Researcher: The target is a bacterial DNA-binding protein: MSIPESVFTRLSAELPPVVARAAVPRLLGGLISAGTLANEDSAGTGPAGRFYLGKKAAYEREALVAWLRDRLSASKKAKPGRREAA

The starting minibinder is: SEEEEIEELEEEIKITEKELKPDTEYQIKKIRKFLRIILPGISKEKFEEIFEAFVKLFLENREANKRYLARLKARLAAKKAAAAQ

A model of the two together, with the target as the first chain:
Amino acid sequence: MSIPESVFTRLSAELPPVVARAAVPRLLGGLISAGTLANEDSAGTGPAGRFYLGKKAAYEREALVAWLRDRLSASKKAKPGRREAA
Amino acid sequence: SEEEEIEELEEEIKITEKELKPDTEYQIKKIRKFLRIILPGISKEKFEEIFEAFVKLFLENREANKRYLARLKARLAAKKAAAAQ
Repeated sequence: MSIPESVFTRLSAELPPVVARAAVPRLLGGLISAGTLANEDSAGTGPAGRFYLGKKAAYEREALVAWLRDRLSASKKAKPGRREAA
Repeated sequence: SEEEEIEELEEEIKITEKELKPDTEYQIKKIRKFLRIILPGISKEKFEEIFEAFVKLFLENREANKRYLARLKARLAAKKAAAAQ
């Protein structure tokens, strides 16, 4: 089971170039909650390059979509390339 | 400041609770509707495969958020105890 890349192209089309964390659930039909992003960012596993507009966390659209693509890929199989065995 | 950190935690808790409050079936129906709008013309079989993958991710994230909420509440309680001295 692989998610066609066209799905991620369609998801990207729903997003402005800079996406406030608080806006993500509304823009993506509730698929990803703001709490999920906050939890992931706290754990260091969130979208790359998170920045702030004042006190509000924000993401570049491409980083958010890449993060989602990775999460759906990791759900499909074991997590290769991660350094879990210390 | 401690007051700002408490306010930030309280706001984060409120947001997370609000996101966890709606019934799971309702949230899954919204995800299906959203995917139907953005993925027109996809076969019934392929759509269901994509939908199932997204629902699985959504449910995993929801469980993680419940644990996250518990951690936020514990942090808030600790900060309030420290502030009360």

Modeller: All structures and outcomes here are computed predictions, with no binding measured.

Researcher: Predicted gain, loss or no change from p.Ile38His/p.Pro40Glu in the binder?

Modeller: A large predicted loss, so the starting design remains the parent for the next mutant. Ile38 rests against the target's Arg10, Leu11 and Glu14, while loop residue Pro40 grazes Arg10. The mutant has no reliable placement on the target. Polar histidine may cover Leu11 poorly, and losing proline may loosen the loop.

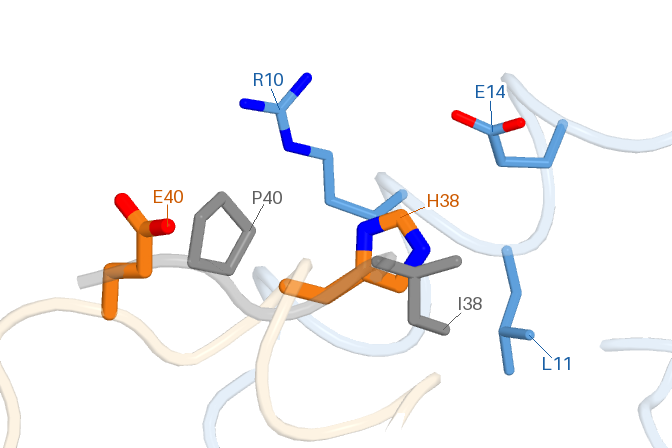
The p.Ile38His/p.Pro40Glu sites by target Arg10, Leu11 and Glu14, with old side chains gray, new ones orange and target residues blue. Throughout, dashed lines are the polar contacts of just the one model drawn; a bond that most other predictions lack is treated as absent in the text.

Researcher: What would you expect from p.Glu19Lys/p.Leu39Lys?

Modeller: Expect much weaker binding; the parent stays. Glu19, in the binder's first helix, hydrogen-bonds to target Ser33 and the backbone of Ala34 and Gly35. Leu39, in the loop, lies against target Val7 and Arg10. No dependable complex emerges, plausibly because lysine cannot accept Glu19's hydrogen bonds and also brings positive charge beside Arg10.

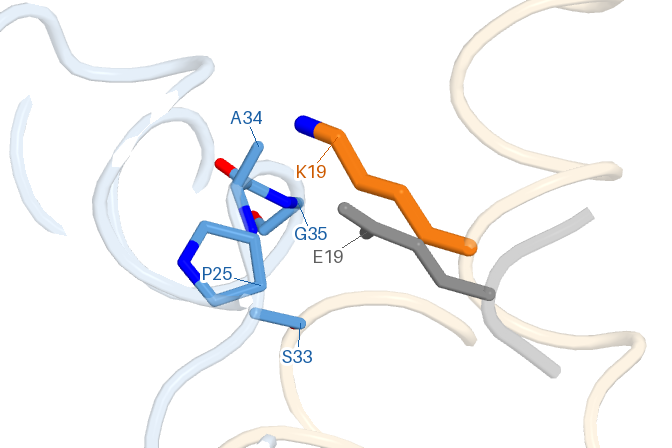
The p.Glu19Lys mutation, overlaid on the parent's pose, near target Ser33, Ala34 and Gly35.

Researcher: Is predicted binding diminished in the p.Ile50Met/p.Tyr68Met mutant?

Modeller: Yes, greatly, and neither mutation is kept. Both sit in the binder's third helix, Ile50 against target Ile3, Pro4 and Val7, and Tyr68 against Ala38 and Asn39. The mutant's position is uncertain. Methionine is hydrophobic but flexible, so it may be a poor substitute for a branched side chain or a flat ring.

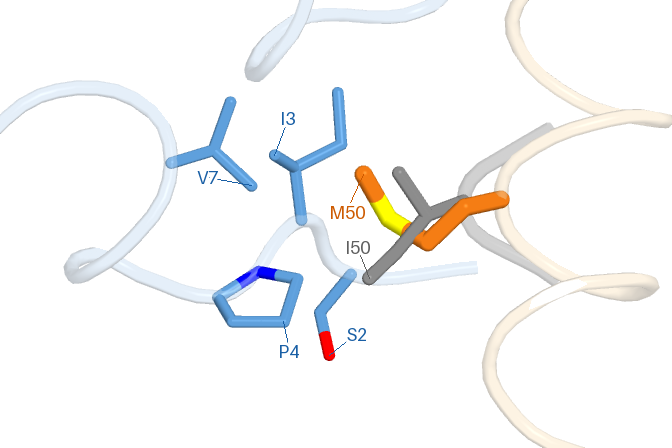
The p.Ile50Met mutation beside target Ile3, Pro4 and Val7.

Researcher: Which direction does predicted binding move with p.Glu19Phe/p.Leu39Phe?

Modeller: Sharply downward, leaving the parent in place. Again there is no trustworthy complex. Phenylalanine cannot make Glu19's hydrogen bonds to the target, and at position 39 it may be too bulky for the space by target Val7 and Arg10.

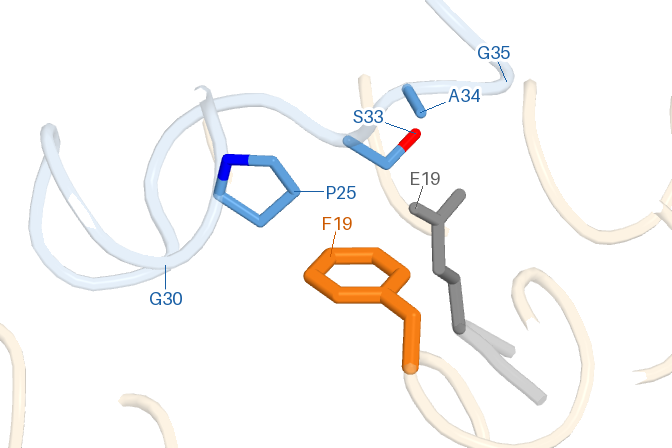
The p.Glu19Phe mutation near target Ser33, Ala34 and Gly35.

Researcher: Does p.Ile31Gly/p.Tyr68Gln give better predicted affinity than the parent has?

Modeller: No, far poorer, so it is dropped. Ile31, in the binder's second helix, touches target Leu31. Glycine removes that side chain and tends to destabilize helices, while glutamine takes away the ring over target Ala38 and Asn39. Either could explain why the mutant cannot be placed with confidence.

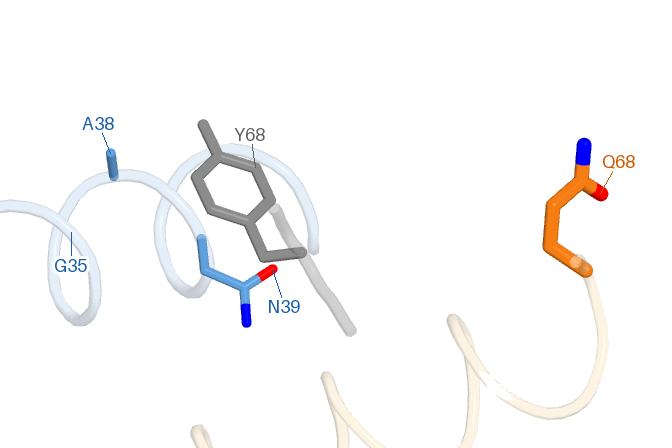
The p.Tyr68Gln mutation, overlaid on the parent's pose, near target Ala38 and Asn39.

Researcher: Is predicted binding preserved, improved or reduced following p.Lys30Gln/p.Ile37Arg?

Modeller: Improved, and this mutant becomes the parent. Both positions are in the second helix. Gln30 only brushes target Gly29, as lysine does. Ile37 has no lasting target contact, but Arg37 forms a salt bridge with target Glu14. That charge pair is the likeliest reason, though it is not tested alone. Binder Asn65 loses its hydrogen bond to the target's Thr36 backbone.

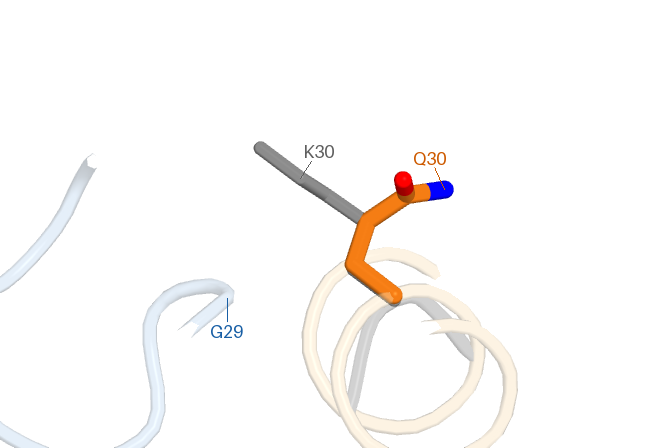
The p.Lys30Gln mutation next to target Gly29.

Researcher: Gain, loss or no change in the prediction for p.Phe54Leu/p.Tyr68Leu?

Modeller: A heavy loss; the parent stands. Phe54, in the third helix, fills a hydrophobic patch formed by target Val7, Leu11, Leu31 and Leu72. The mutant finds no convincing fit. Leucine may be too small for that patch, and it also lacks Tyr68's flat face.

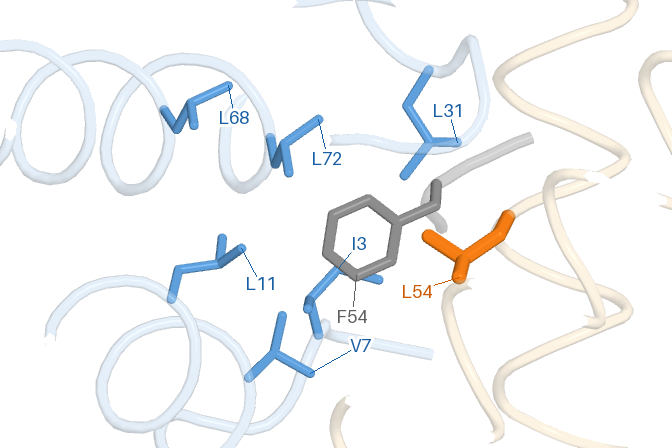
The p.Phe54Leu mutation among target Val7, Leu11, Leu31 and Leu72.

Researcher: What would you expect if the parent carried p.Ile31Val/p.Asn61Ser?

Modeller: Expect weaker binding, so neither is adopted. Val31 only skims target Leu31 and Gly29. In the third helix, Ser61 gains a backbone hydrogen bond with target Thr36 but lacks Asn61's bond to target Arg71. Binder Asn65 loses its remaining bond to Thr36. Binder Leu57 picks up target Leu31 and Ile32, apparently too little to offset the shorter side chains.

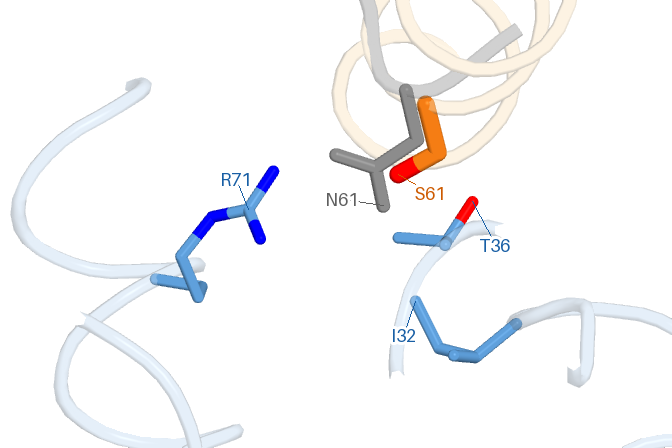
The p.Asn61Ser mutation near target Ile32, Thr36 and Arg71.

Researcher: Does p.Arg37Lys/p.Phe54Tyr diminish predicted binding?

Modeller: Yes, severely, and the parent is retained. These conservative swaps leave no credible complex. Lysine keeps the charge but may pair less well with target Glu14, and tyrosine would push a hydroxyl into the hydrophobic patch around Phe54. I suspect the hydroxyl, but the two are not separated.

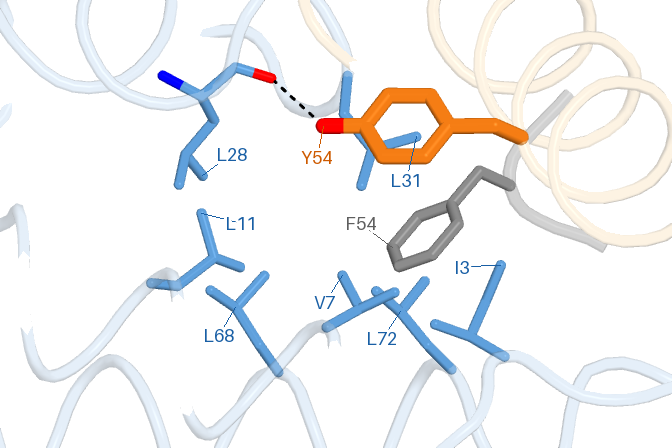
The p.Phe54Tyr mutation among target Val7, Leu11, Leu31 and Leu72.

Researcher: Which way does modelled binding move with p.Ala64Thr/p.Tyr68His?

Modeller: Steeply downward, so both are discarded. Thr64, in the third helix, grazes target Asn39 just as alanine does. His68 keeps Asn39 but loses target Ala38, and binder Asn65 gains contact with Gly35 while losing its bond to Thr36. A smaller, more polar ring may cover this surface less well.

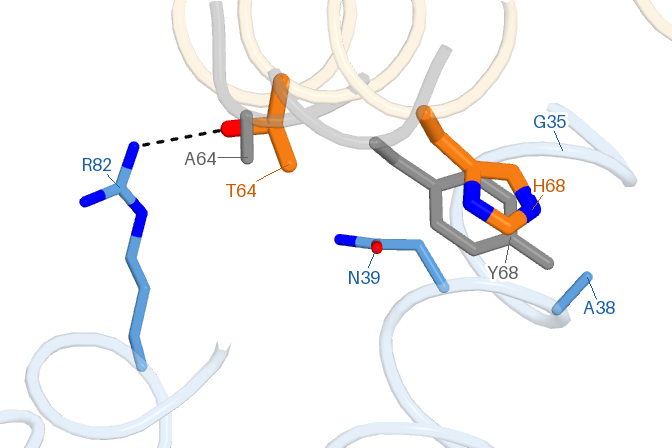
The p.Ala64Thr/p.Tyr68His sites near target Gly35, Ala38 and Asn39.

Researcher: Is predicted affinity better with p.Ile31Arg/p.Phe34Thr than with the parent?

Modeller: No, much poorer; the parent carries on. Phe34, in the second helix, spans target Leu11, Glu14, Leu28 and Gly29. Threonine probably leaves much of that uncovered, while arginine would put a charge against target Leu31. The mutant has no well-defined position.

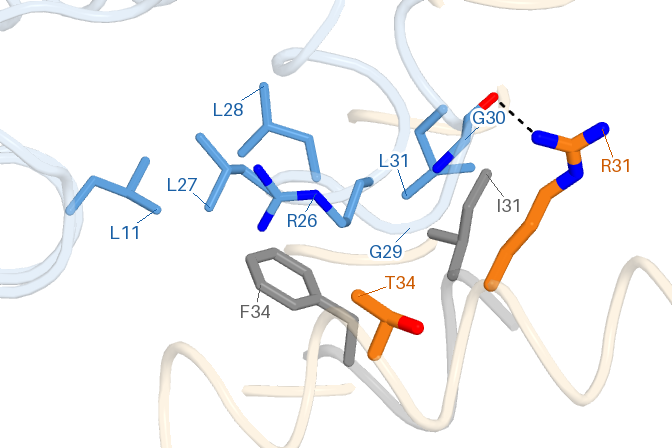
The p.Ile31Arg/p.Phe34Thr sites near target Leu11, Leu28, Gly29 and Leu31.

Researcher: Does p.Leu39Glu/p.Phe58Gln preserve, improve or reduce predicted binding?

Modeller: It reduces it greatly, and is not carried forward. Glu39 hydrogen-bonds to target Ser6 and the Val7 backbone but loses Arg10. In the third helix, Gln58 settles against target Leu31, which Phe58 only brushes. Meanwhile binder Ile31, Phe34 and Ile38 all lose contacts. The new polar interactions seem not to repay the disturbance to the second helix.

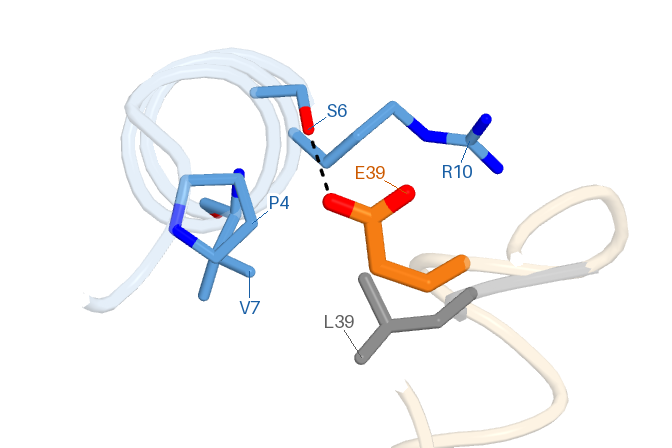
The p.Leu39Glu mutation beside target Ser6, Val7 and Arg10.

Researcher: Predicted gain, loss or no change from p.Phe34Met/p.Ile38His?

Modeller: A large loss, with no change of parent. Phe34 and Ile38 both contact target Leu11 and Glu14, and Ile38 has a backbone hydrogen bond with Arg10. With a flexible chain and a polar ring there instead, no reliable complex forms, perhaps because Leu11 loses its snug cover.

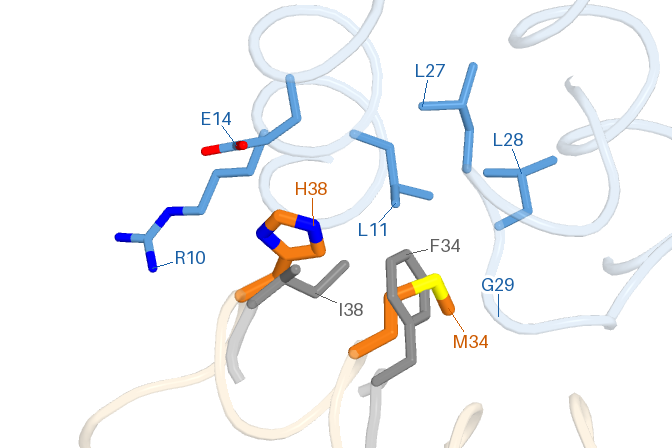
The p.Phe34Met/p.Ile38His sites near target Arg10, Leu11, Glu14 and Leu28.

Researcher: What would you expect from p.Lys46Glu/p.Tyr68Phe?

Modeller: Expect stronger binding, probably; this mutant is the new parent. In the third helix, Lys46 grazes target Pro4, whereas Glu46 lies against target Met1, as binder Glu49 now does. Phe68 keeps tyrosine's contacts with target Ala38 and Asn39, suggesting the hydroxyl is dispensable. Binder Phe34 also reaches target Leu31. Neither mutation can take sole credit.

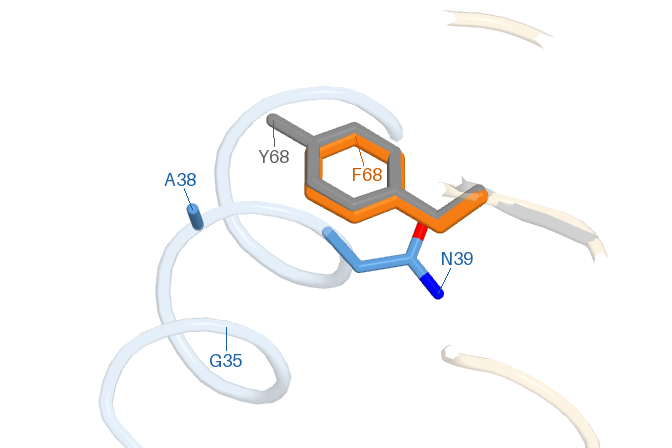
The p.Tyr68Phe mutation beside target Gly35, Ala38 and Asn39.

Researcher: Is predicted binding diminished by p.Pro40Val/p.Phe68Ala?

Modeller: Yes, by a wide margin, so the parent stays. Val40 trades proline's packing against target Arg10 for a backbone hydrogen bond. Ala68 retains target Asn39 but loses Ala38, and binder Arg71 loses its bond to Asn39. Losing a six-membered ring at 68 again seems costly, though the loop change may contribute.

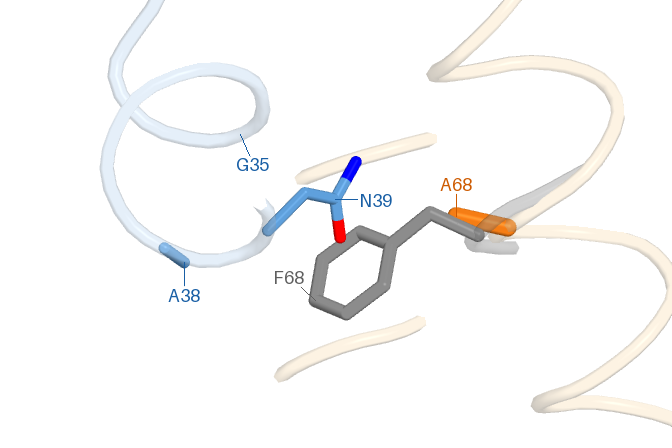
The p.Phe68Ala mutation near target Gly35, Ala38 and Asn39.

Researcher: Where does predicted binding go with p.Ile31Leu/p.Arg71Gln?

Modeller: Far downward, and the mutant is set aside. The binder's new Leu31 still meets the target's Leu31, but binder Phe34 no longer does. In the third helix, Gln71 lacks the hydrogen bond that binder Arg71 makes to target Asn39, and binder Glu60 loses its bond to target Ser75. Arginine's reach and isoleucine's shape may both matter.

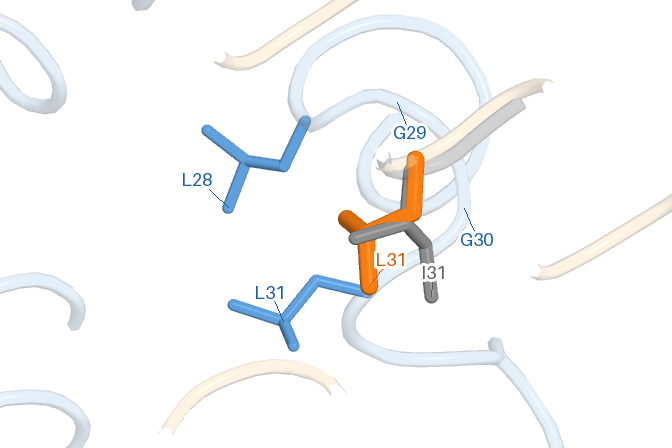
The binder's p.Ile31Leu mutation near target Leu28, Gly29 and Leu31.

Researcher: Does p.Ala64Gln/p.Asn65Ser have better predicted affinity than the parent?

Modeller: No, poorer, so the parent holds. Gln64 makes only glancing contact with target Asn39, Glu40 and Arg71. Asn65 hydrogen-bonds to target Ser33 and Thr36, whereas Ser65 keeps just Thr36. Serine is probably too short to bridge them.

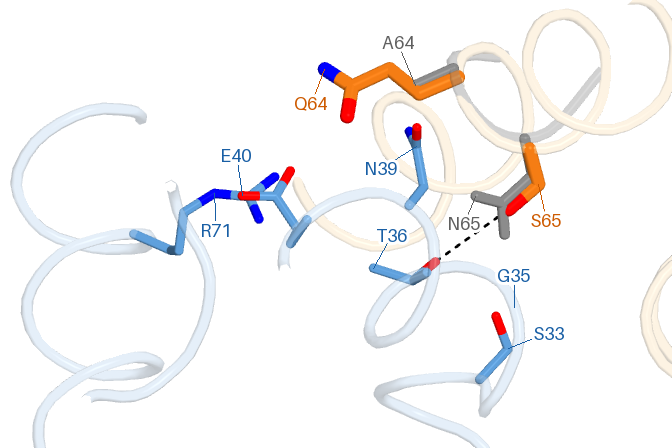
The p.Ala64Gln/p.Asn65Ser sites near target Ser33, Thr36, Asn39, Glu40 and Arg71.

Researcher: Is modelled binding preserved, improved or reduced following p.Glu12Asp/p.Glu19Lys?

Modeller: Greatly reduced; neither mutation stays. Glu12, in the first helix, forms a salt bridge with target Arg21 and touches Ala38. Asp12 keeps the charge but does neither, presumably for lack of reach. Lys19 touches target Ser33 but loses the bonds to the Ala34 and Gly35 backbone. Those residues begin a helix, where exposed amide groups tend to suit a carboxylate.

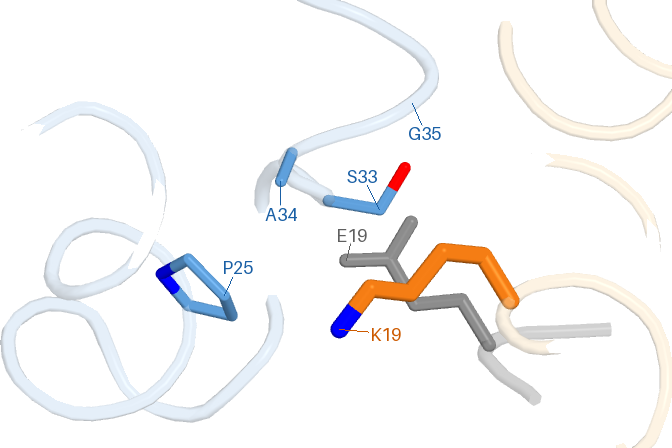
The p.Glu19Lys mutation beside target Ser33, Ala34 and Gly35.

Researcher: Gain, loss or no change predicted for p.Glu12Arg/p.Pro40Gly?

Modeller: A large loss, leaving the parent unchanged. Arg12 loses the salt bridge and merely skims target Ala38 and Asn39, plausibly repelled by Arg21. Gly40 makes a backbone hydrogen bond with target Arg10 but lacks proline's packing and rigidity. Binder Phe68 also slips off Ala38.

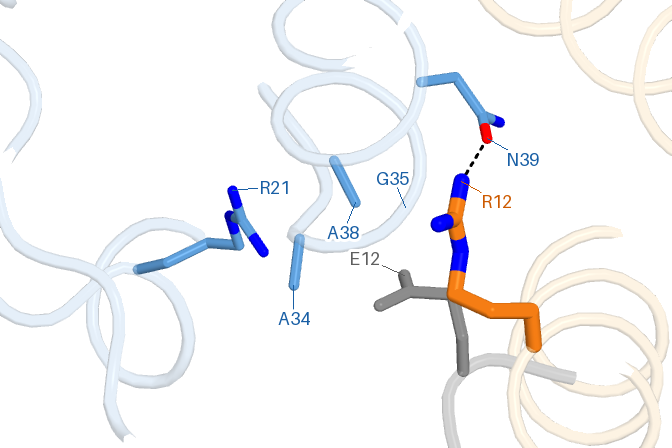
The p.Glu12Arg mutation near target Arg21, Ala38 and Asn39.

Researcher: Which design is best overall?

Modeller: The one carrying p.Lys30Gln/p.Ile37Arg/p.Lys46Glu/p.Tyr68Phe, predicted to bind far better than the start, with a confidently modelled interface: SEEEEIEELEEEIKITEKELKPDTEYQIKQIRKFLRRILPGISKEEFEEIFEAFVKLFLENREANKRFLARLKARLAAKKAAAAQ

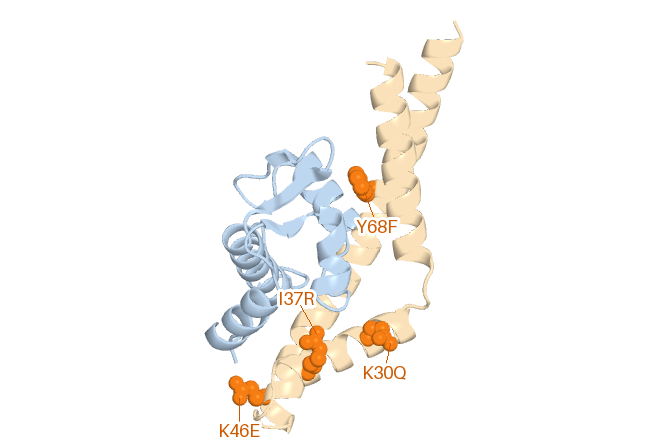
The final complex, with the target pale blue, the binder pale orange and side chains that differ from the start as orange spheres.

Researcher: What does this target want from a binder?

Modeller: The mutations come in pairs, so individual preferences are inferences. The predictions favor a closely fitted hydrophobic center: binder Phe34 and Phe54 over the target's leucine-rich patch, supported by Ile31, Ile38, Leu39, Pro40 and Ile50. Position 68 suits a six-membered aromatic ring against target Ala38 and Asn39.

Around that, they favor polar side chains with the right charge and reach. Binder Glu12 pairs with target Arg21, Arg37 with Glu14, and Glu19 with the Ala34 and Gly35 backbone. Binder Asn61 and Asn65 meet target Thr36, and binder Arg71 reaches Asn39. Both predicted gains add contacts at the rim, at target Glu14 or Met1, while keeping the center intact.

They disfavor shrinking the central side chains or making them polar, reversing the charge at 12 or 19, and shortening the hydrogen-bonding residues. Even conservative swaps in the center deserve caution.